# Design review: a minibinder against a Helicobacter surface protein

The target was a Helicobacter protein annotated as "bacterial surface protein 26-residue", and the sequence used may represent a single domain of it.

Target sequence: MSKKIYKPQTKEELENLVNDESIHLGDIDTSAIDYMAFLFRDSTRKDFSGIESWDVSNVTNMGYMFSGAKFFNADISKWNVSKVTYMGYMFENAKSFNQPLNSWDVSNVTIMAYMFSGAKSFNQPLDSWDTSNVTNMAGMFGDATSFNQPLESWDISNVEYIAYMLSGAESFNQSLESWNLTIRERKICFG

The site lay mostly on loops. These presented an aromatic surface made of Y35, F38, Y64, Y86 and Y89, together with polar and charged residues such as R41, N61, E92 and N136. A helical stretch added K11, E12 and E15. All structures and binding effects described here were calculated, and none was measured in an experiment.

The starting 64-residue minibinder: MEKSEAKDVLFALRDIGKAAALEFLGATGLPDEDRAKLREVLKDPNPSEEAIKRAGREYFDVDL

Predicted starting complex, target first:
Amino acid sequence: MSKKIYKPQTKEELENLVNDESIHLGDIDTSAIDYMAFLFRDSTRKDFSGIESWDVSNVTNMGYMFSGAKFFNADISKWNVSKVTYMGYMFENAKSFNQPLNSWDVSNVTIMAYMFSGAKSFNQPLDSWDTSNVTNMAGMFGDATSFNQPLESWDISNVEYIAYMLSGAESFNQSLESWNLTIRERKICFG
Amino acid sequence: MEKSEAKDVLFALRDIGKAAALEFLGATGLPDEDRAKLREVLKDPNPSEEAIKRAGREYFDVDL
């Protein structure tokens, strides 16, 4: 029986719970929370077990959520992120993170800037993502040194910011020909 | 007025910089009055940590 012990009603209450490492994350019913930005930023927590069970279906903002969470690598592939609109910096410098995300419905996301910047272990397919509402991909895979997955299926027609998207993505070796980038856009994307 | 959102804009300013803070501010659901207060804070090109903490306390009753 998966009985949740805590049901925070505010981001502040959720923050207090997650910052108490004696509390198992699986004991938290997150269904009342619609804002999770910065929740685990620079977290030194090593054990994220139970976070897989979180109900995030009402969350609209996950910006910076795991930014700098150097030990984070829980399988969050089953999260319903369909209401999220902002994922900027979500896994920035999450150096251990390498879990499947291709099942995520990201069709409402508009900002993916720096989402995997410095995520040095990340190398999972993302080709099923509907990126048609994204306007900012600047730095998205900057220094994501293990990343090498096809991206040509992405609709980038609304992307306004692409600078440094693949700067320092040393393993990346996929065609982007379908994006029809100008010479200038290609230079700043890889800059 | 969501104090958590205002606090996170100030974290982005302190830890990343003005451009990140402005971008994140645009993604918040903050009312126009609170957005205006944060834009005033963001006018300082090189804010100190103390100035950012003071703005948090003064405008939003938050401790950074």

On the binder's first helix, S4, E5, D8, F11 and D15 faced the target around K11, Y35, F38 and R41. On its second helix, F24 sat among the target's aromatic rings, while E23 and A27 met target Y86. Each candidate was compared with the current lead, meaning the best design up to that point. Swaps always refer to binder residues.

## The first helix, from target Y35 to Y89

The swap E5->W decreased predicted affinity sharply. Binder E5 had rested against target Y35, but with tryptophan there the complex could not be modelled reliably. The bulky ring may have been hard to accommodate, although there were no trustworthy new contacts to confirm this.

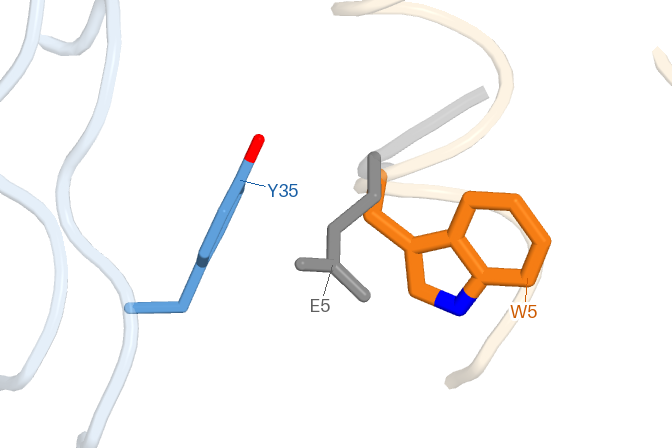
The E5->W swap beside target Y35, with the old side chain in gray, the new one in orange and the target in blue. Only one of the repeated predictions is pictured each time, with dashes for its possible hydrogen bonds; only those that persist from model to model count as bonds in the text.

With D8->W, predicted affinity also fell far below that of the starting design. The aspartate had formed a salt bridge with target K11, hydrogen-bonded to Y35 and lain against F38, despite the like charge of target E15 nearby. The variant had no dependable binding geometry. Tryptophan is large and uncharged, so lost polar contacts and crowding were both plausible causes.

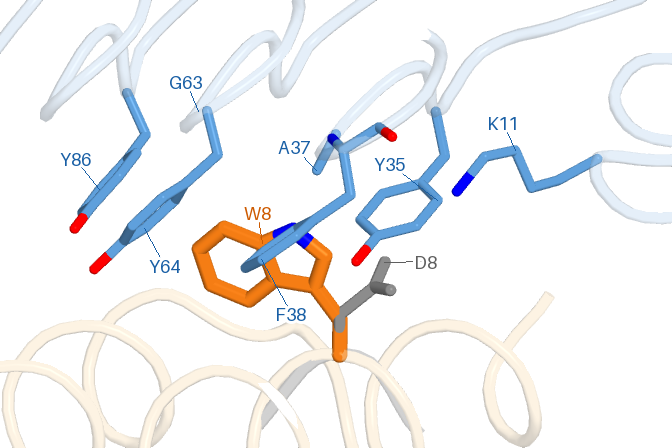
The D8->W variant laid onto the earlier design's pose, with target residues including K11, Y35, F38 and Y64.

Swapping I16->K produced a large increase in predicted affinity. Isoleucine had only grazed target R41, Y64 and Y89, whereas lysine lay against both tyrosines and formed a salt bridge with target E92. Lysine probably suited this spot because its hydrocarbon stem could cover aromatic rings while its charged tip reached the acid. This candidate became the current lead.

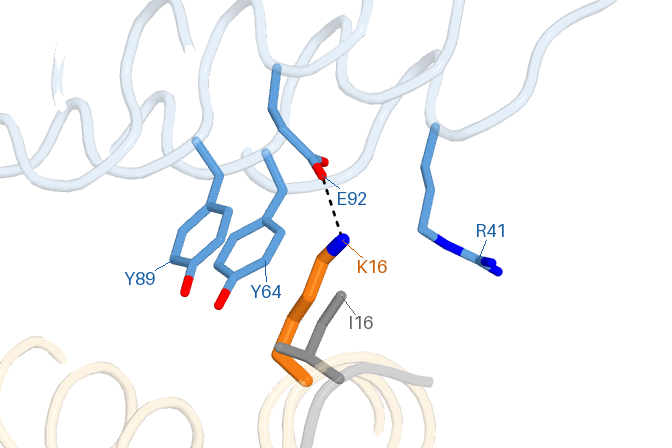
The I16->K swap with target R41, Y64, Y89 and E92.

## The aromatic patch and positions outside the site

A candidate combining E5->S and F24->Y lost a great deal of predicted affinity. In the lead, binder E5 touched target Y35, and binder F24 nestled among target Y35, A37, F38, N61, Y64 and Y86. No reliable placement emerged for the variant. An added hydroxyl may have been costly in such close surroundings, but the effects of the two swaps could not be separated.

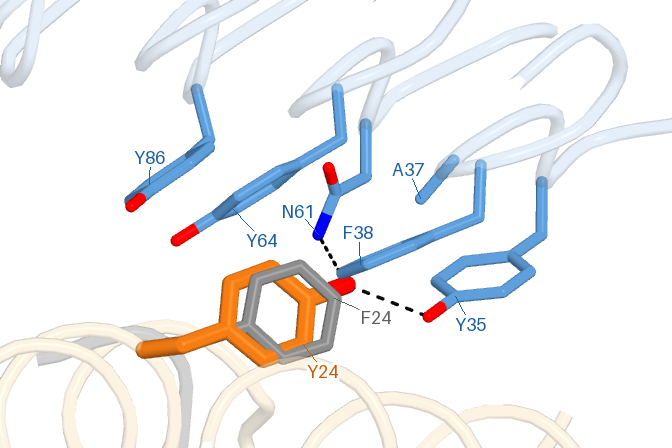
The F24->Y swap among target Y35, A37, F38, N61, Y64 and Y86.

Together, K18->R and G56->A left predicted affinity essentially unchanged. These positions, on the binder's second and fourth helices, made no persistent contact with the target before or after. Binder M1 and D8 lost their packing against target Y35 at no evident cost, and the current lead was kept.

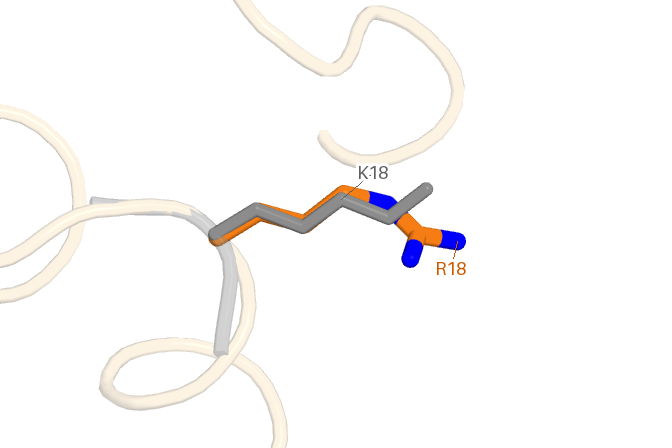
The K18->R swap, with no target residue near enough to be drawn.

## Charged edges and the neighbouring tyrosines

Predicted affinity decreased when S4->D was paired with D15->Q. Binder S4 had made only light contact in the lead, and the aspartate pressed against target K11 and Y35 but brought its negative charge close to target E15. At binder position 15, glutamine gave up the salt bridge with target R41 and merely brushed R41 and D42. Either electrostatic change could have contributed.

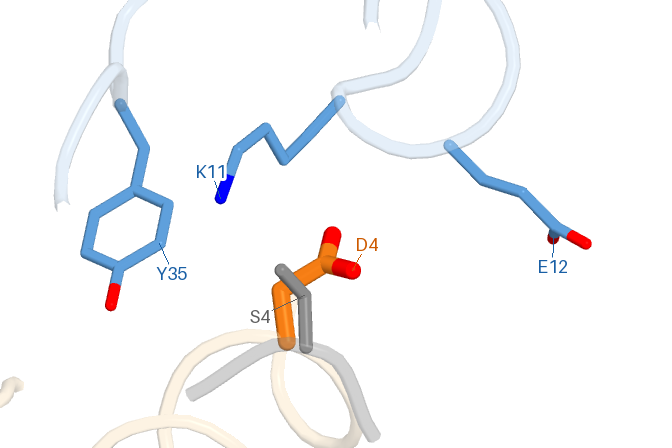
The S4->D swap with target K11, E12 and Y35.

The candidate carrying A12->Y and D15->Y showed a large decrease in predicted affinity. Binder A12 had scarcely reached the target, while Y12 contacted target F38, Y64, Y86 and Y89 and hydrogen-bonded to Y86. However, binder Y15 found no lasting partner in place of the salt bridge to target R41, and binder E23 lost its own hydrogen bond to target Y86. The added aromatic contact apparently did not repay the polar losses, or the new ring crowded the interface.

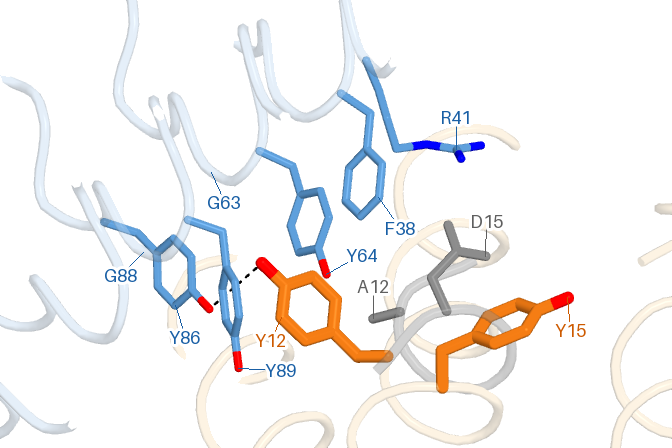
The A12->Y and D15->Y swaps with target residues including F38, R41, Y64, Y86 and Y89.

Shortening two side chains, through K16->A and E23->D, decreased predicted affinity steeply. Alanine still touched target Y89 but lost the lysine's contact with Y64 and its salt bridge to E92. On the second helix, aspartate kept the hydrogen bond to target N136 but no longer bonded to Y86 or lay against Y86 and I111. Reach seemed to matter at both positions, although neither swap was tested alone.

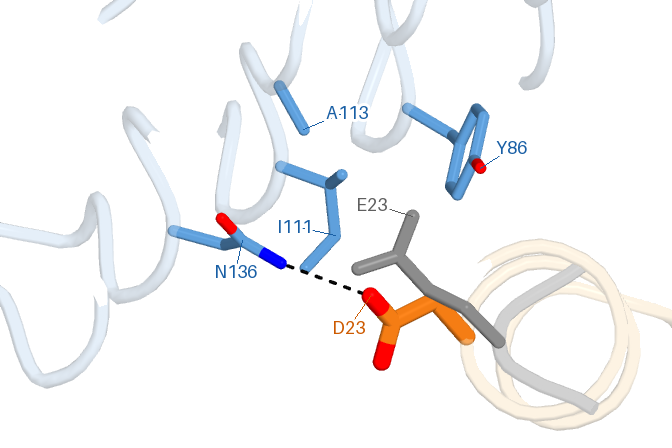
The E23->D swap with target Y86, I111, A113 and N136.

## Around target Y35, Y89 and F38

On its own, E5->M made no appreciable difference to predicted affinity, and it was not carried forward. Methionine leaned on target Y35 as glutamate had, which suggested that this contact did not depend on charge. Elsewhere, target N61 gained a hydrogen bond involving the backbone at binder A27 and lost its contact with binder F24.

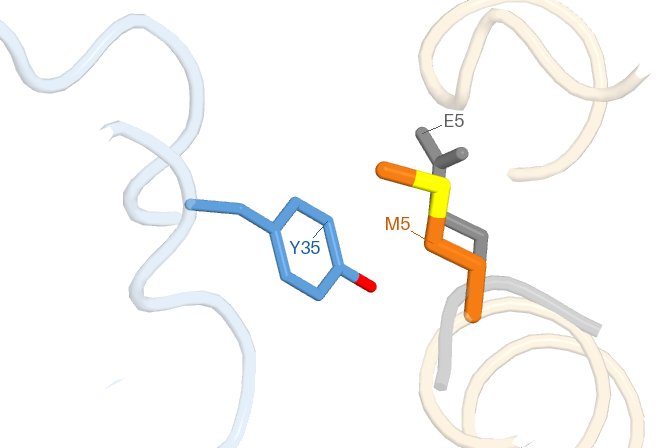
The E5->M swap beside target Y35.

Pairing E5->S with A20->Q lowered predicted affinity. Serine kept the contact with target Y35. On the second helix, glutamine settled against target Y89, where alanine had only skimmed Y64 and Y89, and the backbone hydrogen bond between binder A27 and target N61 appeared again. These contacts did not explain the decrease.

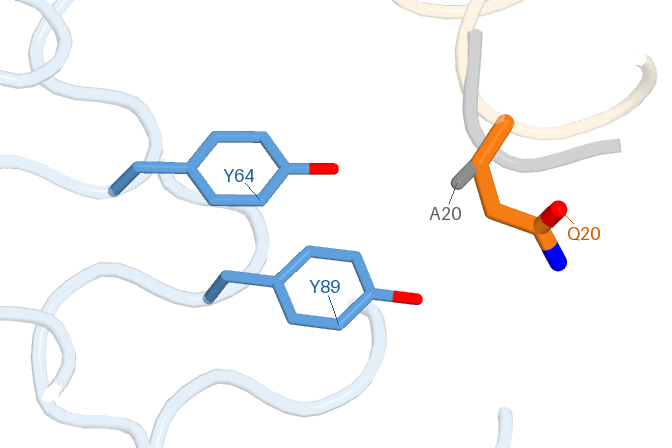
The A20->Q swap with target Y64 and Y89.

A large drop in predicted affinity followed from D15->Q with F24->L. Glutamine lost the salt bridge to target R41 and made no stable contact of its own. Leucine retained target F38 and Y86 but no longer reached Y35, A37, N61 or Y64. A smaller aliphatic side chain probably filled this patch less well than a flat ring, though the missing charge pair may have shared the blame.

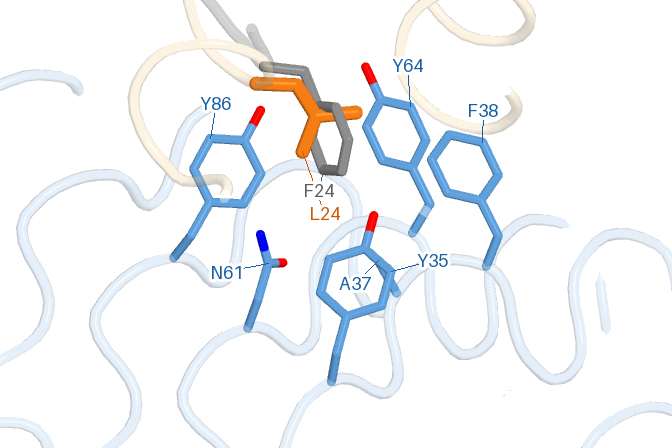
The F24->L swap among target Y35, A37, F38, N61, Y64 and Y86.

## The end of the second helix, near target Y86

Predicted affinity increased with A27->Y and G29->N. Alanine had touched only target Y86, while tyrosine spread over T85, Y86 and I111, hydrogen-bonded to T110 and made a backbone hydrogen bond with N61. In the binder's loop, N29 came just within reach of target D34, where glycine had made no regular contact. Binder S4 also gained a hydrogen bond to target E15, while binder M1 and F24 lost contact with target Y35 and N61, respectively.

The tyrosine, offering both a broad ring and a polar tip, looked the likelier contributor, but no candidate isolated it. Both swaps passed into the current lead.

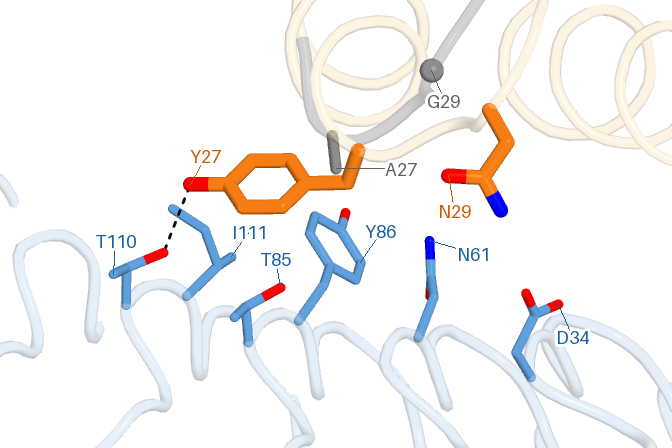
The A27->Y and G29->N swaps with target D34, N61, T85, Y86, T110 and I111.

## The surface formed by target Y35, F38 and R41

The combination of E2->S and F11->I raised predicted affinity, and both swaps were carried forward. Binder E2 had made no sustained contact, and serine lightly touched target E12. Isoleucine lay against target F38 and R41, just as phenylalanine had. The contacts offered little explanation, though removing an acid near target E12 or a better fit of the branched side chain might have helped.

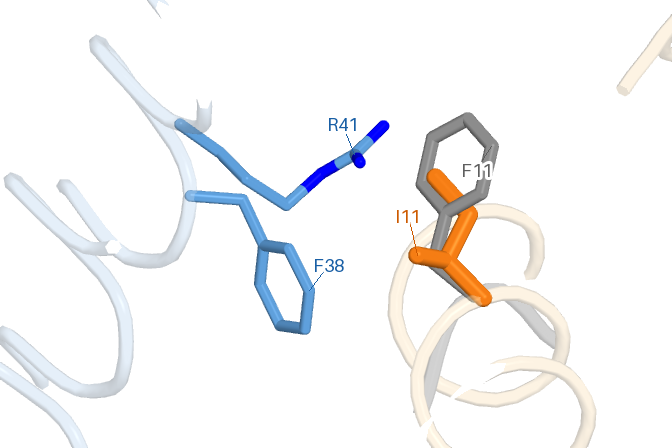
The F11->I swap with target F38 and R41.

Applied to this lead, E5->W decreased predicted affinity. This time the complex could be modelled, with tryptophan taking over the contact with target Y35, but binder S4 lost its hydrogen bond to target E15. The penalty was milder than in the starting design. Both results were consistent with a large ring disturbing this end of the first helix.

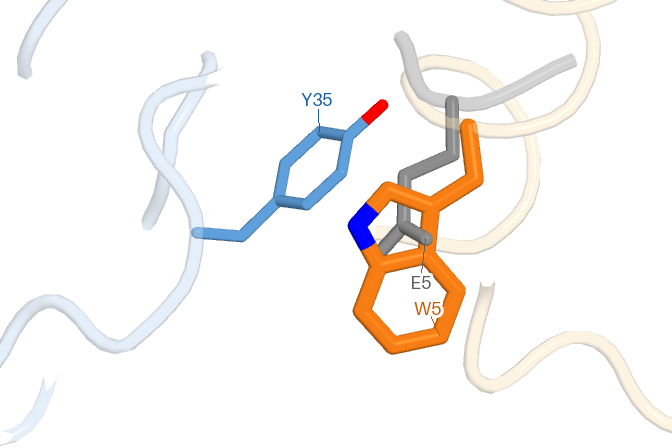
The E5->W swap next to target Y35.

When I11->Y was combined with F24->N, predicted affinity decreased greatly. Tyrosine kept the contact with target R41 but lost F38. Asparagine touched only target F38, giving up the phenylalanine's contacts with Y35, A37, Y64 and Y86, and binder D8 lost its hydrogen bond to target Y35. A small polar side chain was probably a poor match for the aromatic patch, although the swap at position 11 may also have played a part.

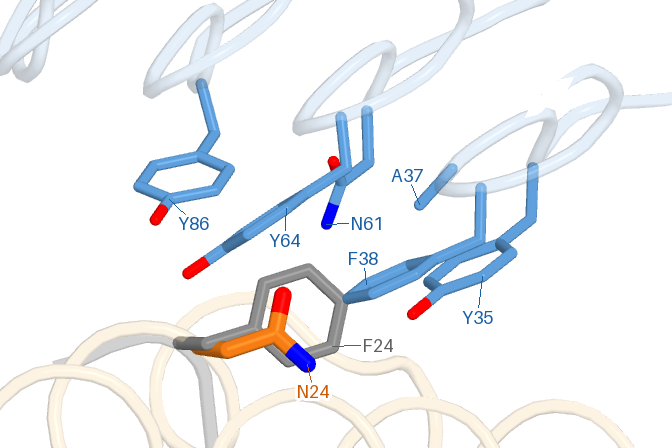
The F24->N swap among target Y35, A37, F38, N61, Y64 and Y86.

## The interface as a whole

The best design overall carried E2->S, F11->I, I16->K, A27->Y and G29->N. Its predicted affinity was far higher than that of the starting design, and its interface was modelled with confidence.

Its sequence: MSKSEAKDVLIALRDKGKAAALEFLGYTNLPDEDRAKLREVLKDPNPSEEAIKRAGREYFDVDL

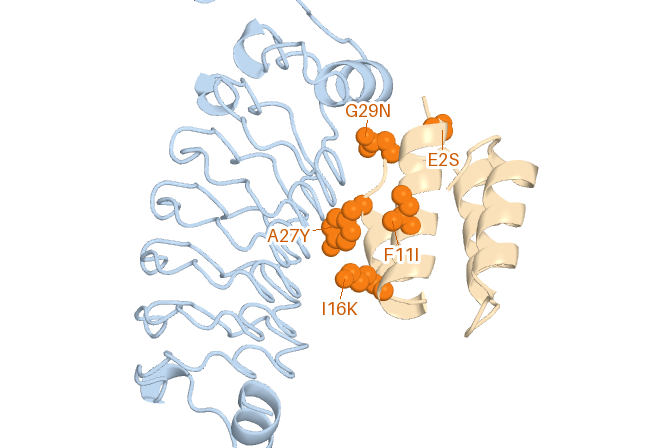
The whole final complex, with the target in pale blue, the binder in pale orange and the side chains that differ from the start as orange spheres.

The predictions favored a binder that covered the target's aromatic loops and paired with the charges around them. The clearest evidence, from single swaps, supported lysine at binder position 16, spanning target Y64 and Y89 to reach E92, and aspartate over tryptophan at position 8, beside target K11 and Y35.

Paired swaps pointed, less directly, to phenylalanine at binder position 24 in the aromatic patch, aspartate at 15 opposite target R41, and glutamate at 23, long enough to engage both target Y86 and N136. Tyrosine at 27, against target T85, Y86, T110 and I111, and isoleucine at 11, against target F38 and R41, each belonged to a favored pair. Position 5 accepted either glutamate or methionine beside target Y35.

The predictions disfavored tryptophan at binder positions 5 and 8, along with every candidate that replaced F24, removed the charge of D15 or shortened K16 and E23. Candidates with aspartate at 4, serine at 5, tyrosine at 11 or 12, or glutamine at 20 also fared poorly, always alongside another swap. Added contact tended to go with higher predicted affinity when the existing salt bridges and aromatic packing were preserved, though even then it was no guarantee.